# Side-chain changes in a minibinder against Hcp

The target was the type VI secretion system needle protein Hcp from Cytophagales.

Target sequence: MAHKAEITIDSKKFEVLHCSYSLHQHVNPNTNETTSEVFGGNIDVTIETRNADAKIIELMVLPHKDDINGDIKFSNQKGEELRTIKFNHAAVVNFSETFSLSGSGTGSQSFTICARELDIQGQKLNLKRE

Starting binder: GLEIEVNLQLLPDRRRRRRRRELDLNITLRNADGNTARLSARVPAEDFRAGRVIEPREFEIEADRLSPEEFAAALRAVRERSAIPIAESLDAN

Predicted complex (target, then binder):
Amino acid sequence: MAHKAEITIDSKKFEVLHCSYSLHQHVNPNTNETTSEVFGGNIDVTIETRNADAKIIELMVLPHKDDINGDIKFSNQKGEELRTIKFNHAAVVNFSETFSLSGSGTGSQSFTICARELDIQGQKLNLKRE
Amino acid sequence: GLEIEVNLQLLPDRRRRRRRRELDLNITLRNADGNTARLSARVPAEDFRAGRVIEPREFEIEADRLSPEEFAAALRAVRERSAIPIAESLDAN
């Protein structure tokens, strides 16, 4: 257990339990050249939450979805930053939460961030979301 | 123990309808024996933003082999611990 991850989304912070993303680009099979901008880049996030935290759902149902900004920071135990993913002009899609009736009160929430702009370790990616 | 999973998905706007997107809400209840009950509802996102509290009777229930006590305890837990506002099961006789 050396690393911590934290998401700041719309100015609220949560402990990240899991984060994954992927990027894709089409290639012309006849020339082996790329034929499109990079696409994909949805970020799947799982956070640890306590009871009844509705912030993520509130963000998901916003009438103007592409206004969410934030970052996900990974650090070691000393607090030194290892990785930062920044997202801008994003929407939250898909939400789930799980908890156990007999549990100690903590649960998890999972959601997907669809951003128009990602910055992964200083590499900006512009992703069109219509 | 009972395990509870709540899923929400904001459905796409199916053209030529009114411009109301819906939330597809699914709750899965599972006991230690693997028996399940599933509750589903669709709620307009606009009503959800306005703080609409969902009544338990609004769910379509695909109940399985949960006891009435297990089902009631699960709904209470969802009401108390979920981010989704669900009303108490009070009768309006």

All structures and outcomes here were computed, and no affinity was measured.

## 1. E3V

Glu3, in the binder's first strand, lay against target Ser100 and hydrogen-bonded to it. Its replacement was predicted to be advantageous, and this candidate became the parent, the design on which further changes were made.

Val3 only grazed target Thr98, Phe99 and Ser100. Valine's preference for β-strands may have steadied the binder's pairing with that target strand, outweighing the lost bond.

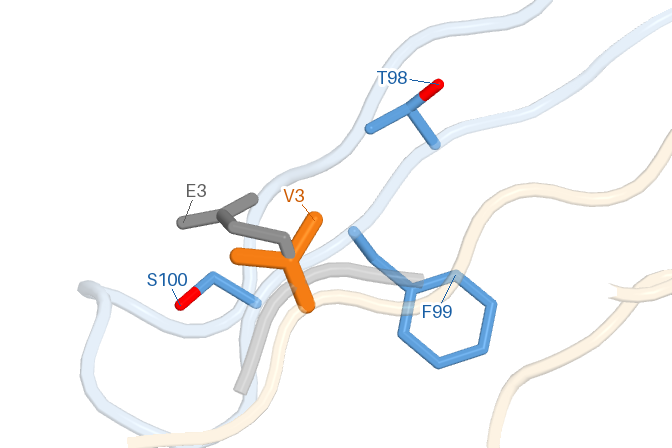
E3V is shown beside target Thr98, Phe99 and Ser100, with the old side chain gray, the new one orange and the target's residues blue. Each close-up shows one of several predicted models, with close polar atoms joined by dashes; the text counts only contacts that most of the models share.

## 2. L8I + E22A + A73R

Binder Leu8 contacted target Ile57 and Phe95, pairing backbones with the latter. Glu22 had no lasting target contact, and Ala73 skimmed target Leu101. The changes were predicted to be tolerated, with no clear gain, so the parent stayed.

Ile8 packed and paired with target Glu97 instead, suggesting a slip in strand register, while binder Phe48 left target Ile57. Neither Ala22 nor Arg73 engaged the target.

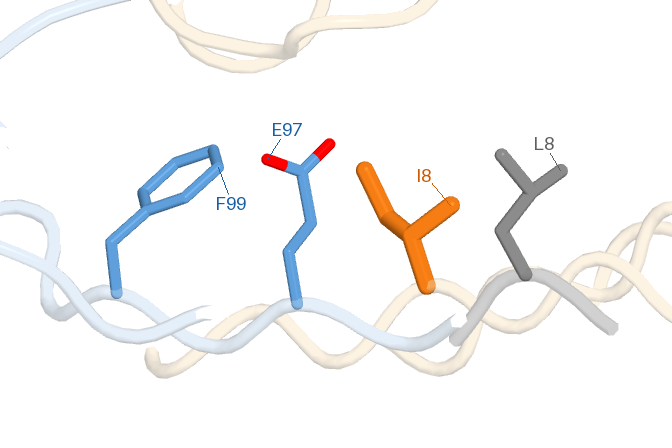
L8I is shown near target Glu97 and Phe99, with the old binder overlaid on the new pose.

## 3. V78N

Val78, in the binder's second helix, only brushed target Phe99. Predicted affinity fell sharply, and the change was discarded.

Asn78 made the same faint contact, so the interface offered little explanation. A polar amide may have disturbed the binder's own hydrophobic packing.

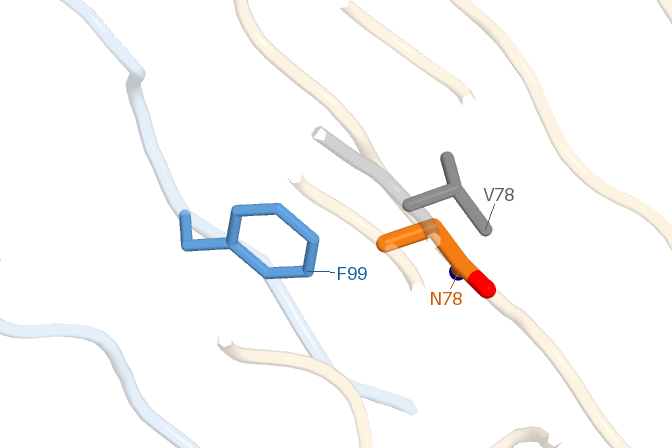
V78N is shown beside target Phe99.

## 4. R81K

Binder Arg81 rested on target Phe99 and Gly105 and hydrogen-bonded to the backbone of Ser100. Lysine was predicted to be harmful and was not kept.

Lys81 preserved the charge, the hydrogen bond and the Phe99 contact, but lost Gly105. Arginine's broad, flat guanidinium group probably covered this surface better.

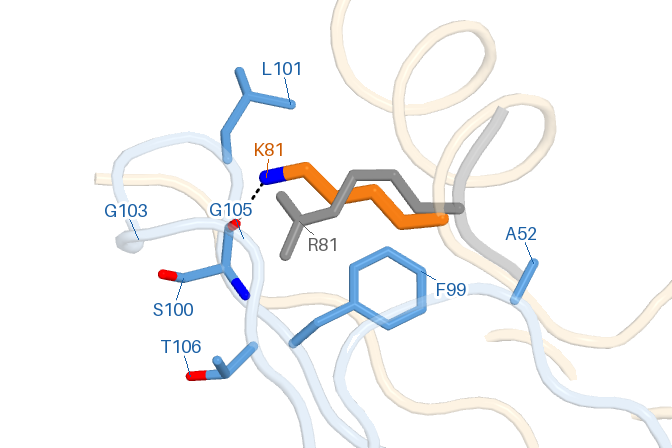
R81K is shown among target Ala52, Phe99, Ser100, Leu101, Gly103, Gly105 and Thr106.

## 5. I4V + R15K + A77M

Binder Ile4 packed on target Phe99 and paired with its backbone, Ala77 sat against target Leu101, and Arg15 made no regular contact. Predicted affinity fell, leaving the parent in place.

Val4 kept both interactions, Lys15 remained free, and Met77 spread across target Phe99, Ser100 and Leu101. Thinner packing at position 4 or crowding at 77 could have been responsible, but the effects were not separated.

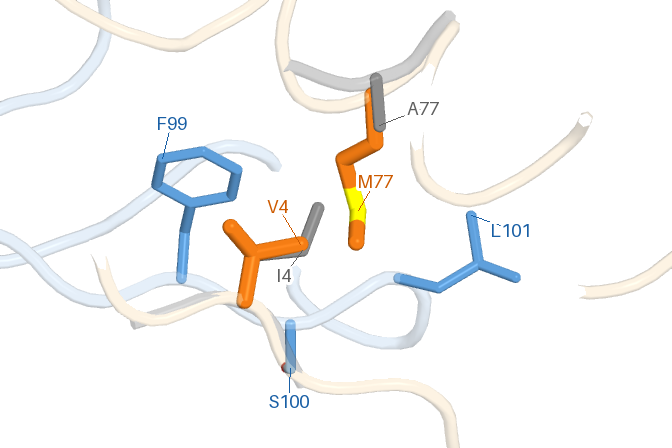
I4V and A77M are shown with target Phe99, Ser100 and Leu101.

## 6. L8F

The parent's Leu8 lay against target Ile57 and Phe95. Phenylalanine was predicted to be severely damaging and was dropped.

Phe8 retained those contacts and the backbone bond to Phe95, and also reached target Met60. Its rigid ring may have been too bulky for a site that accepted leucine. Binder Arg21 also came near the like-charged target Lys65.

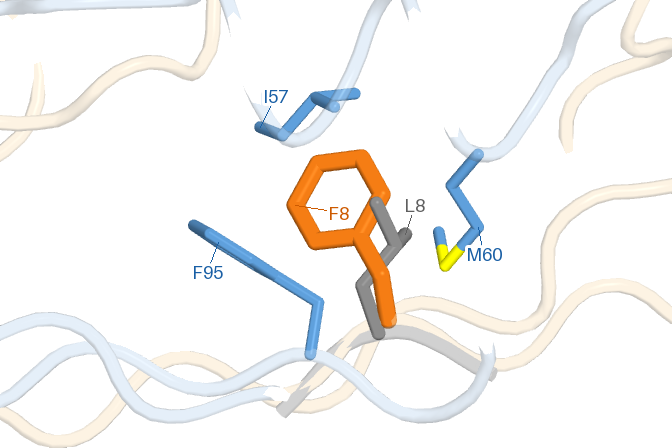
L8F is shown against target Ile57, Met60 and Phe95.

## 7. A77I

Binder Ala77 presented its methyl group to target Leu101. With isoleucine, predicted affinity dropped steeply, and the parent was retained.

Ile77 touched target Phe99 as well as Leu101. Although these neighbors were hydrophobic, a larger, β-branched side chain probably fitted poorly between them and the binder's helix.

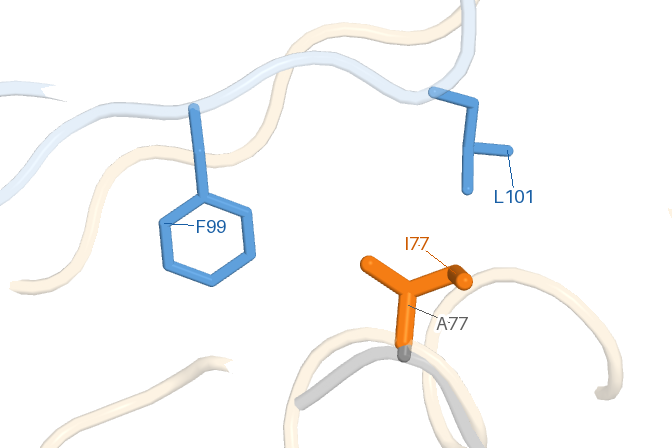
A77I is shown beside target Phe99 and Leu101.

## 8. R49V

Arg49, in the binder's first helix, stretched over target Val61, Leu62 and Pro63 and hydrogen-bonded to the Val61 backbone. This change was predicted to be harmful and was set aside.

Val49 still touched Val61 and Leu62 but lost Pro63 and the hydrogen bond. The end of this target helix apparently suited a long side chain able to donate to an exposed carbonyl.

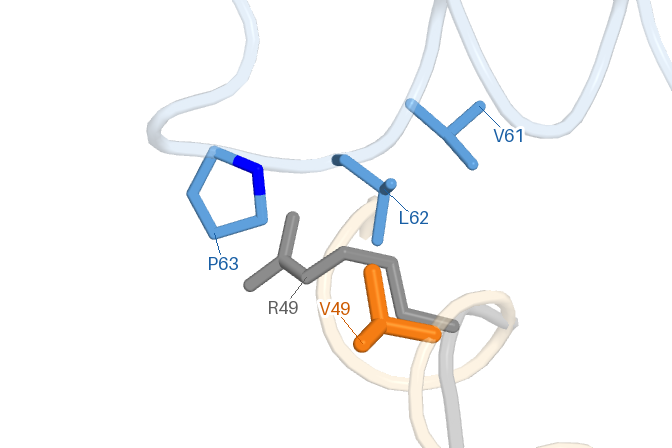
R49V is shown with target Val61, Leu62 and Pro63.

## 9. A77D

Here the parent's Ala77, next to target Leu101, became an acid. The prediction was of a large loss of affinity, so alanine stayed.

Asp77 still met Leu101, placing a carboxylate against a nonpolar surface at a likely cost in desolvation. Since isoleucine had also fared badly, size as well as polarity seemed to matter.

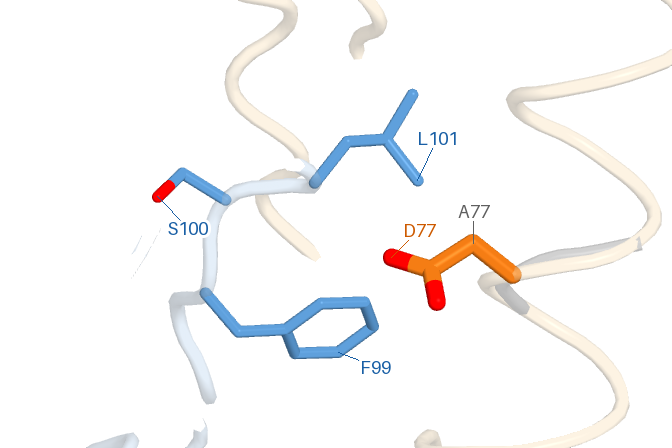
A77D is shown near target Phe99, Ser100 and Leu101.

## 10. L23A

Leu23, in the binder's second strand, packed against target Val61. Shortening it was predicted to be damaging, and the parent stood.

Ala23 no longer reached the target. The lost hydrophobic contact was the likely cost, evidently not repaid by a new hydrogen bond from binder Asn7 to the backbone of target Phe95.

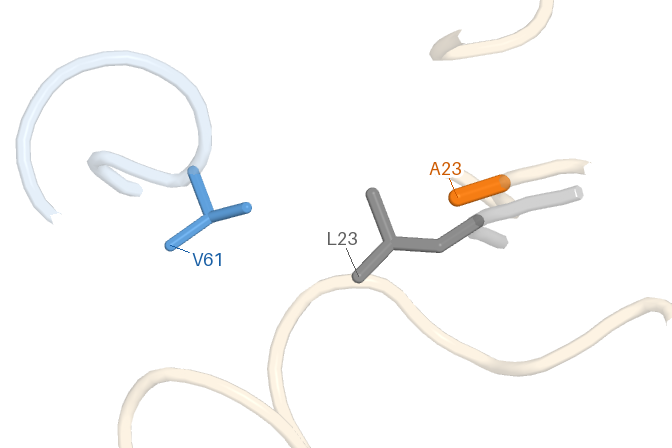
L23A is shown opposite target Val61.

## 11. I4M

Binder Ile4 supplied both packing and backbone pairing at target Phe99. Methionine lowered predicted affinity and was not adopted.

Met4 merely skimmed target Phe99 and Leu101, and the backbone bond disappeared, while binder Arg81 gained contacts with target Asn51 and Ala52. Isoleucine's stiffer, branched shape may have supported the strand better.

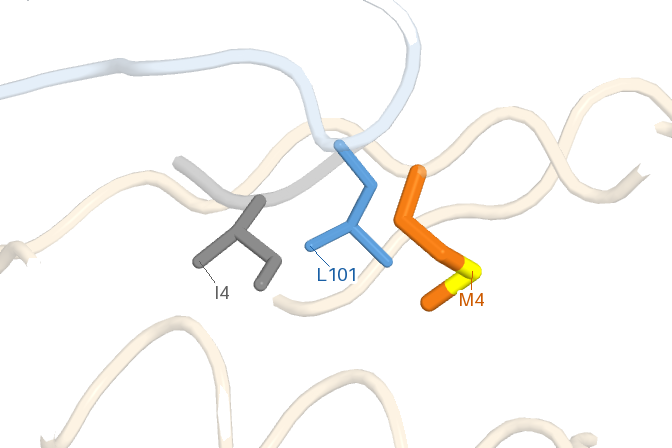
I4M is shown near target Leu101, with the old binder superimposed on the new pose.

## 12. I4M + V78I + R81N

All three original binder residues met target Phe99, Val78 only faintly. Arg81 also reached target Gly105 and the Ser100 backbone. The combination was predicted to be very harmful and was abandoned.

This time Met4 kept its backbone bond and packed on target Phe99 and Leu101, while Ile78 remained peripheral. Asn81 held only Phe99. Its shorter reach plausibly contributed, though the loss could not be assigned to one change.

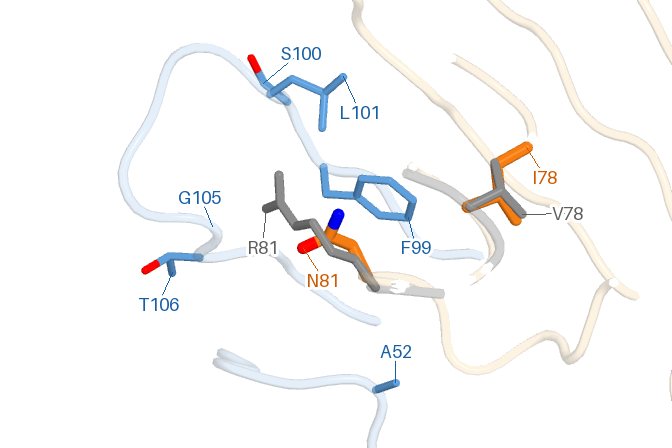
R81N and V78I are shown with target Ala52, Phe99, Ser100, Leu101, Gly105 and Thr106.

## 13. L10K

Leu10, in the binder's first strand, had a glancing contact with target Met60. Predicted affinity declined with lysine, which was not carried forward.

Lys10 packed on Met60 and hydrogen-bonded to the backbones of target Met60 and Val92. These gains did not explain the result, though partly burying a charge may have cost more than they returned.

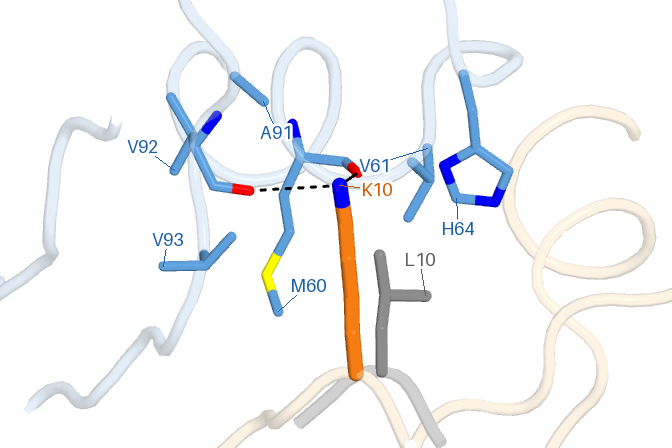
L10K is shown among target Met60, Val61, His64, Ala91, Val92 and Val93.

## 14. G1L + A77N + R81V

Binder Gly1 grazed target Ser102, Ala77 touched target Leu101, and Arg81 spanned target Phe99, Ser100 and Gly105. Together the changes were predicted to be highly damaging, and none was kept.

Leu1 only brushed target Ser100 and Ser102, Asn77 put an amide against Leu101, and Val81 retained just Phe99. The last two echoed earlier losses at those positions, although neither was tested alone.

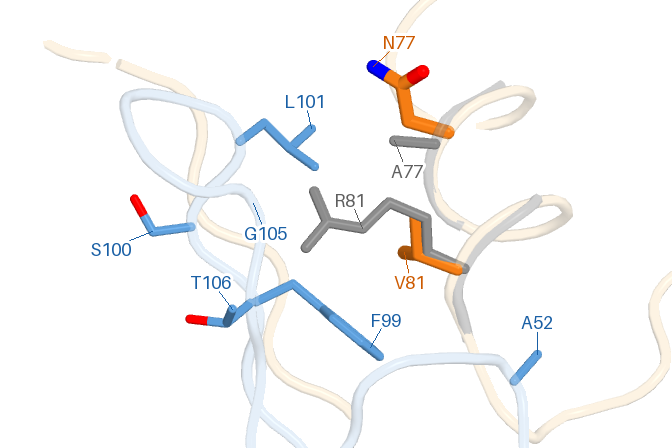
R81V and A77N are shown with target Ala52, Phe99, Ser100, Leu101, Gly105 and Thr106.

## 15. A63G + V78L + S82N

Binder Ala63, in a loop, had no persistent target contact, and Val78 lightly touched target Phe99. Ser82 packed on Phe99 and hydrogen-bonded to target Glu97. Predicted affinity rose, and this candidate became the parent.

The binder settled into a shifted pose. Gly63 and Leu78 made no lasting target contact, while Asn82 kept the Glu97 bond and packed on target Ile57. Binder Asn7 gained a hydrogen bond to target Ser96, Leu8 reached target Met60, and Leu10 paired backbones with target Val93.

Binder Ala77 moved from target Leu101 to Phe99, Arg81 traded its Ser100 bond for a salt bridge to Glu97, and Ala83 lost its backbone bond to Glu97. The longer strand pairing may have driven the gain, but no single change could be credited.

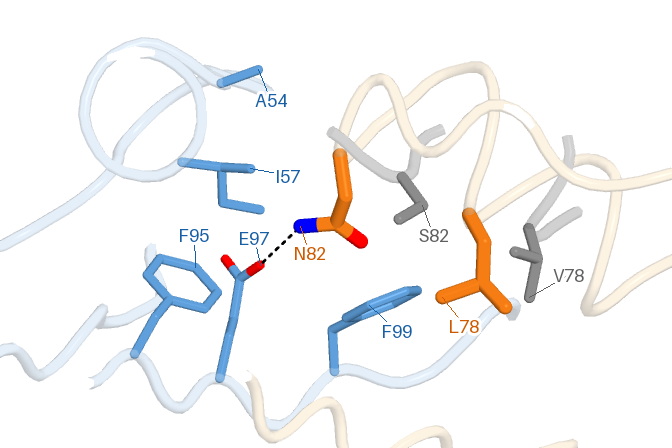
S82N and V78L are shown with target Ala54, Ile57, Phe95, Glu97 and Phe99, the old binder being overlaid on the new pose.

## 16. F48N + A77E + R81S

In the new parent, Phe48 covered target Ile57 and Val61, and Ala77 touched target Phe99. Arg81 lay on target Ala52 and Phe99 and formed the Glu97 salt bridge. Predicted affinity plunged, and the parent was kept.

The binder could not be placed reliably, so no new contacts could be described. Removing an aromatic group and an ion pair while putting an acid at position 77 could each have contributed.

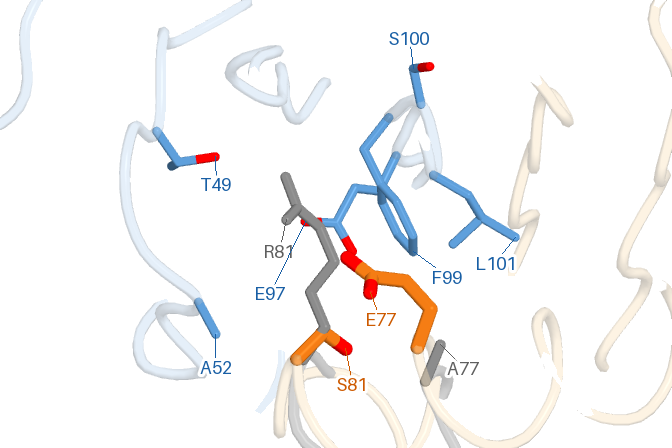
R81S and A77E are shown with target Thr49, Ala52, Glu97, Phe99, Ser100 and Leu101.

## The resulting design

The best design was candidate 15, carrying E3V + A63G + V78L + S82N. It was predicted to bind far better than the starting binder, with a confidently modelled interface.

Final binder: GLVIEVNLQLLPDRRRRRRRRELDLNITLRNADGNTARLSARVPAEDFRAGRVIEPREFEIEGDRLSPEEFAAALRALRERNAIPIAESLDAN

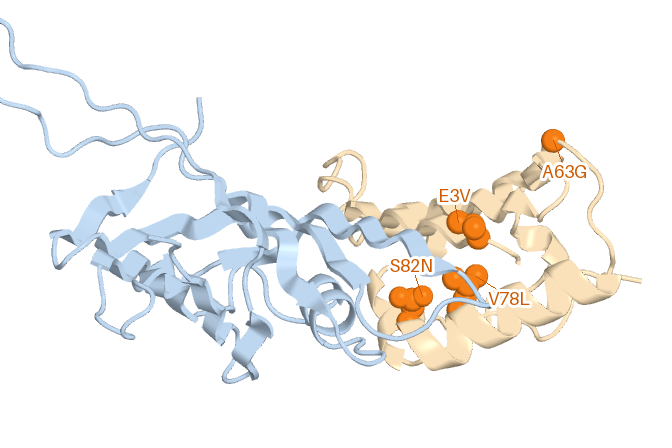
The whole final complex is shown with the target pale blue, the binder pale orange and the side chains that differ from the start as orange spheres.

## What the predictions favored

The predictions favored a binder strand paired along the target's edge, with binder residues 2, 4, 6, 8 and 10 bonded to the backbones of target Leu101, Phe99, Glu97, Phe95 and Val93. Aliphatic side chains suited this strand: valine at 3, isoleucine at 4 and leucine at 8 and 10.

Binder Leu8, Leu23 and Phe48 covered the target's hydrophobic Ile57, Met60 and Val61. Long arginines were preferred at binder position 49, bonding to the target Val61 backbone, and at 81, lying over target Phe99 and finally pairing with Glu97. In the second helix, the best design also combined a small Ala77, a hydrophobic residue at 78 and a hydrogen-bond donor at 82 facing target Glu97.

The predictions disfavored larger or charged residues at binder position 77, asparagine at 78, methionine at 4, phenylalanine at 8, lysine at 10, and shortening Leu23, Arg49 or Arg81. Additional contacts alone were a poor guide, since several changes touched more of the target yet lowered predicted affinity.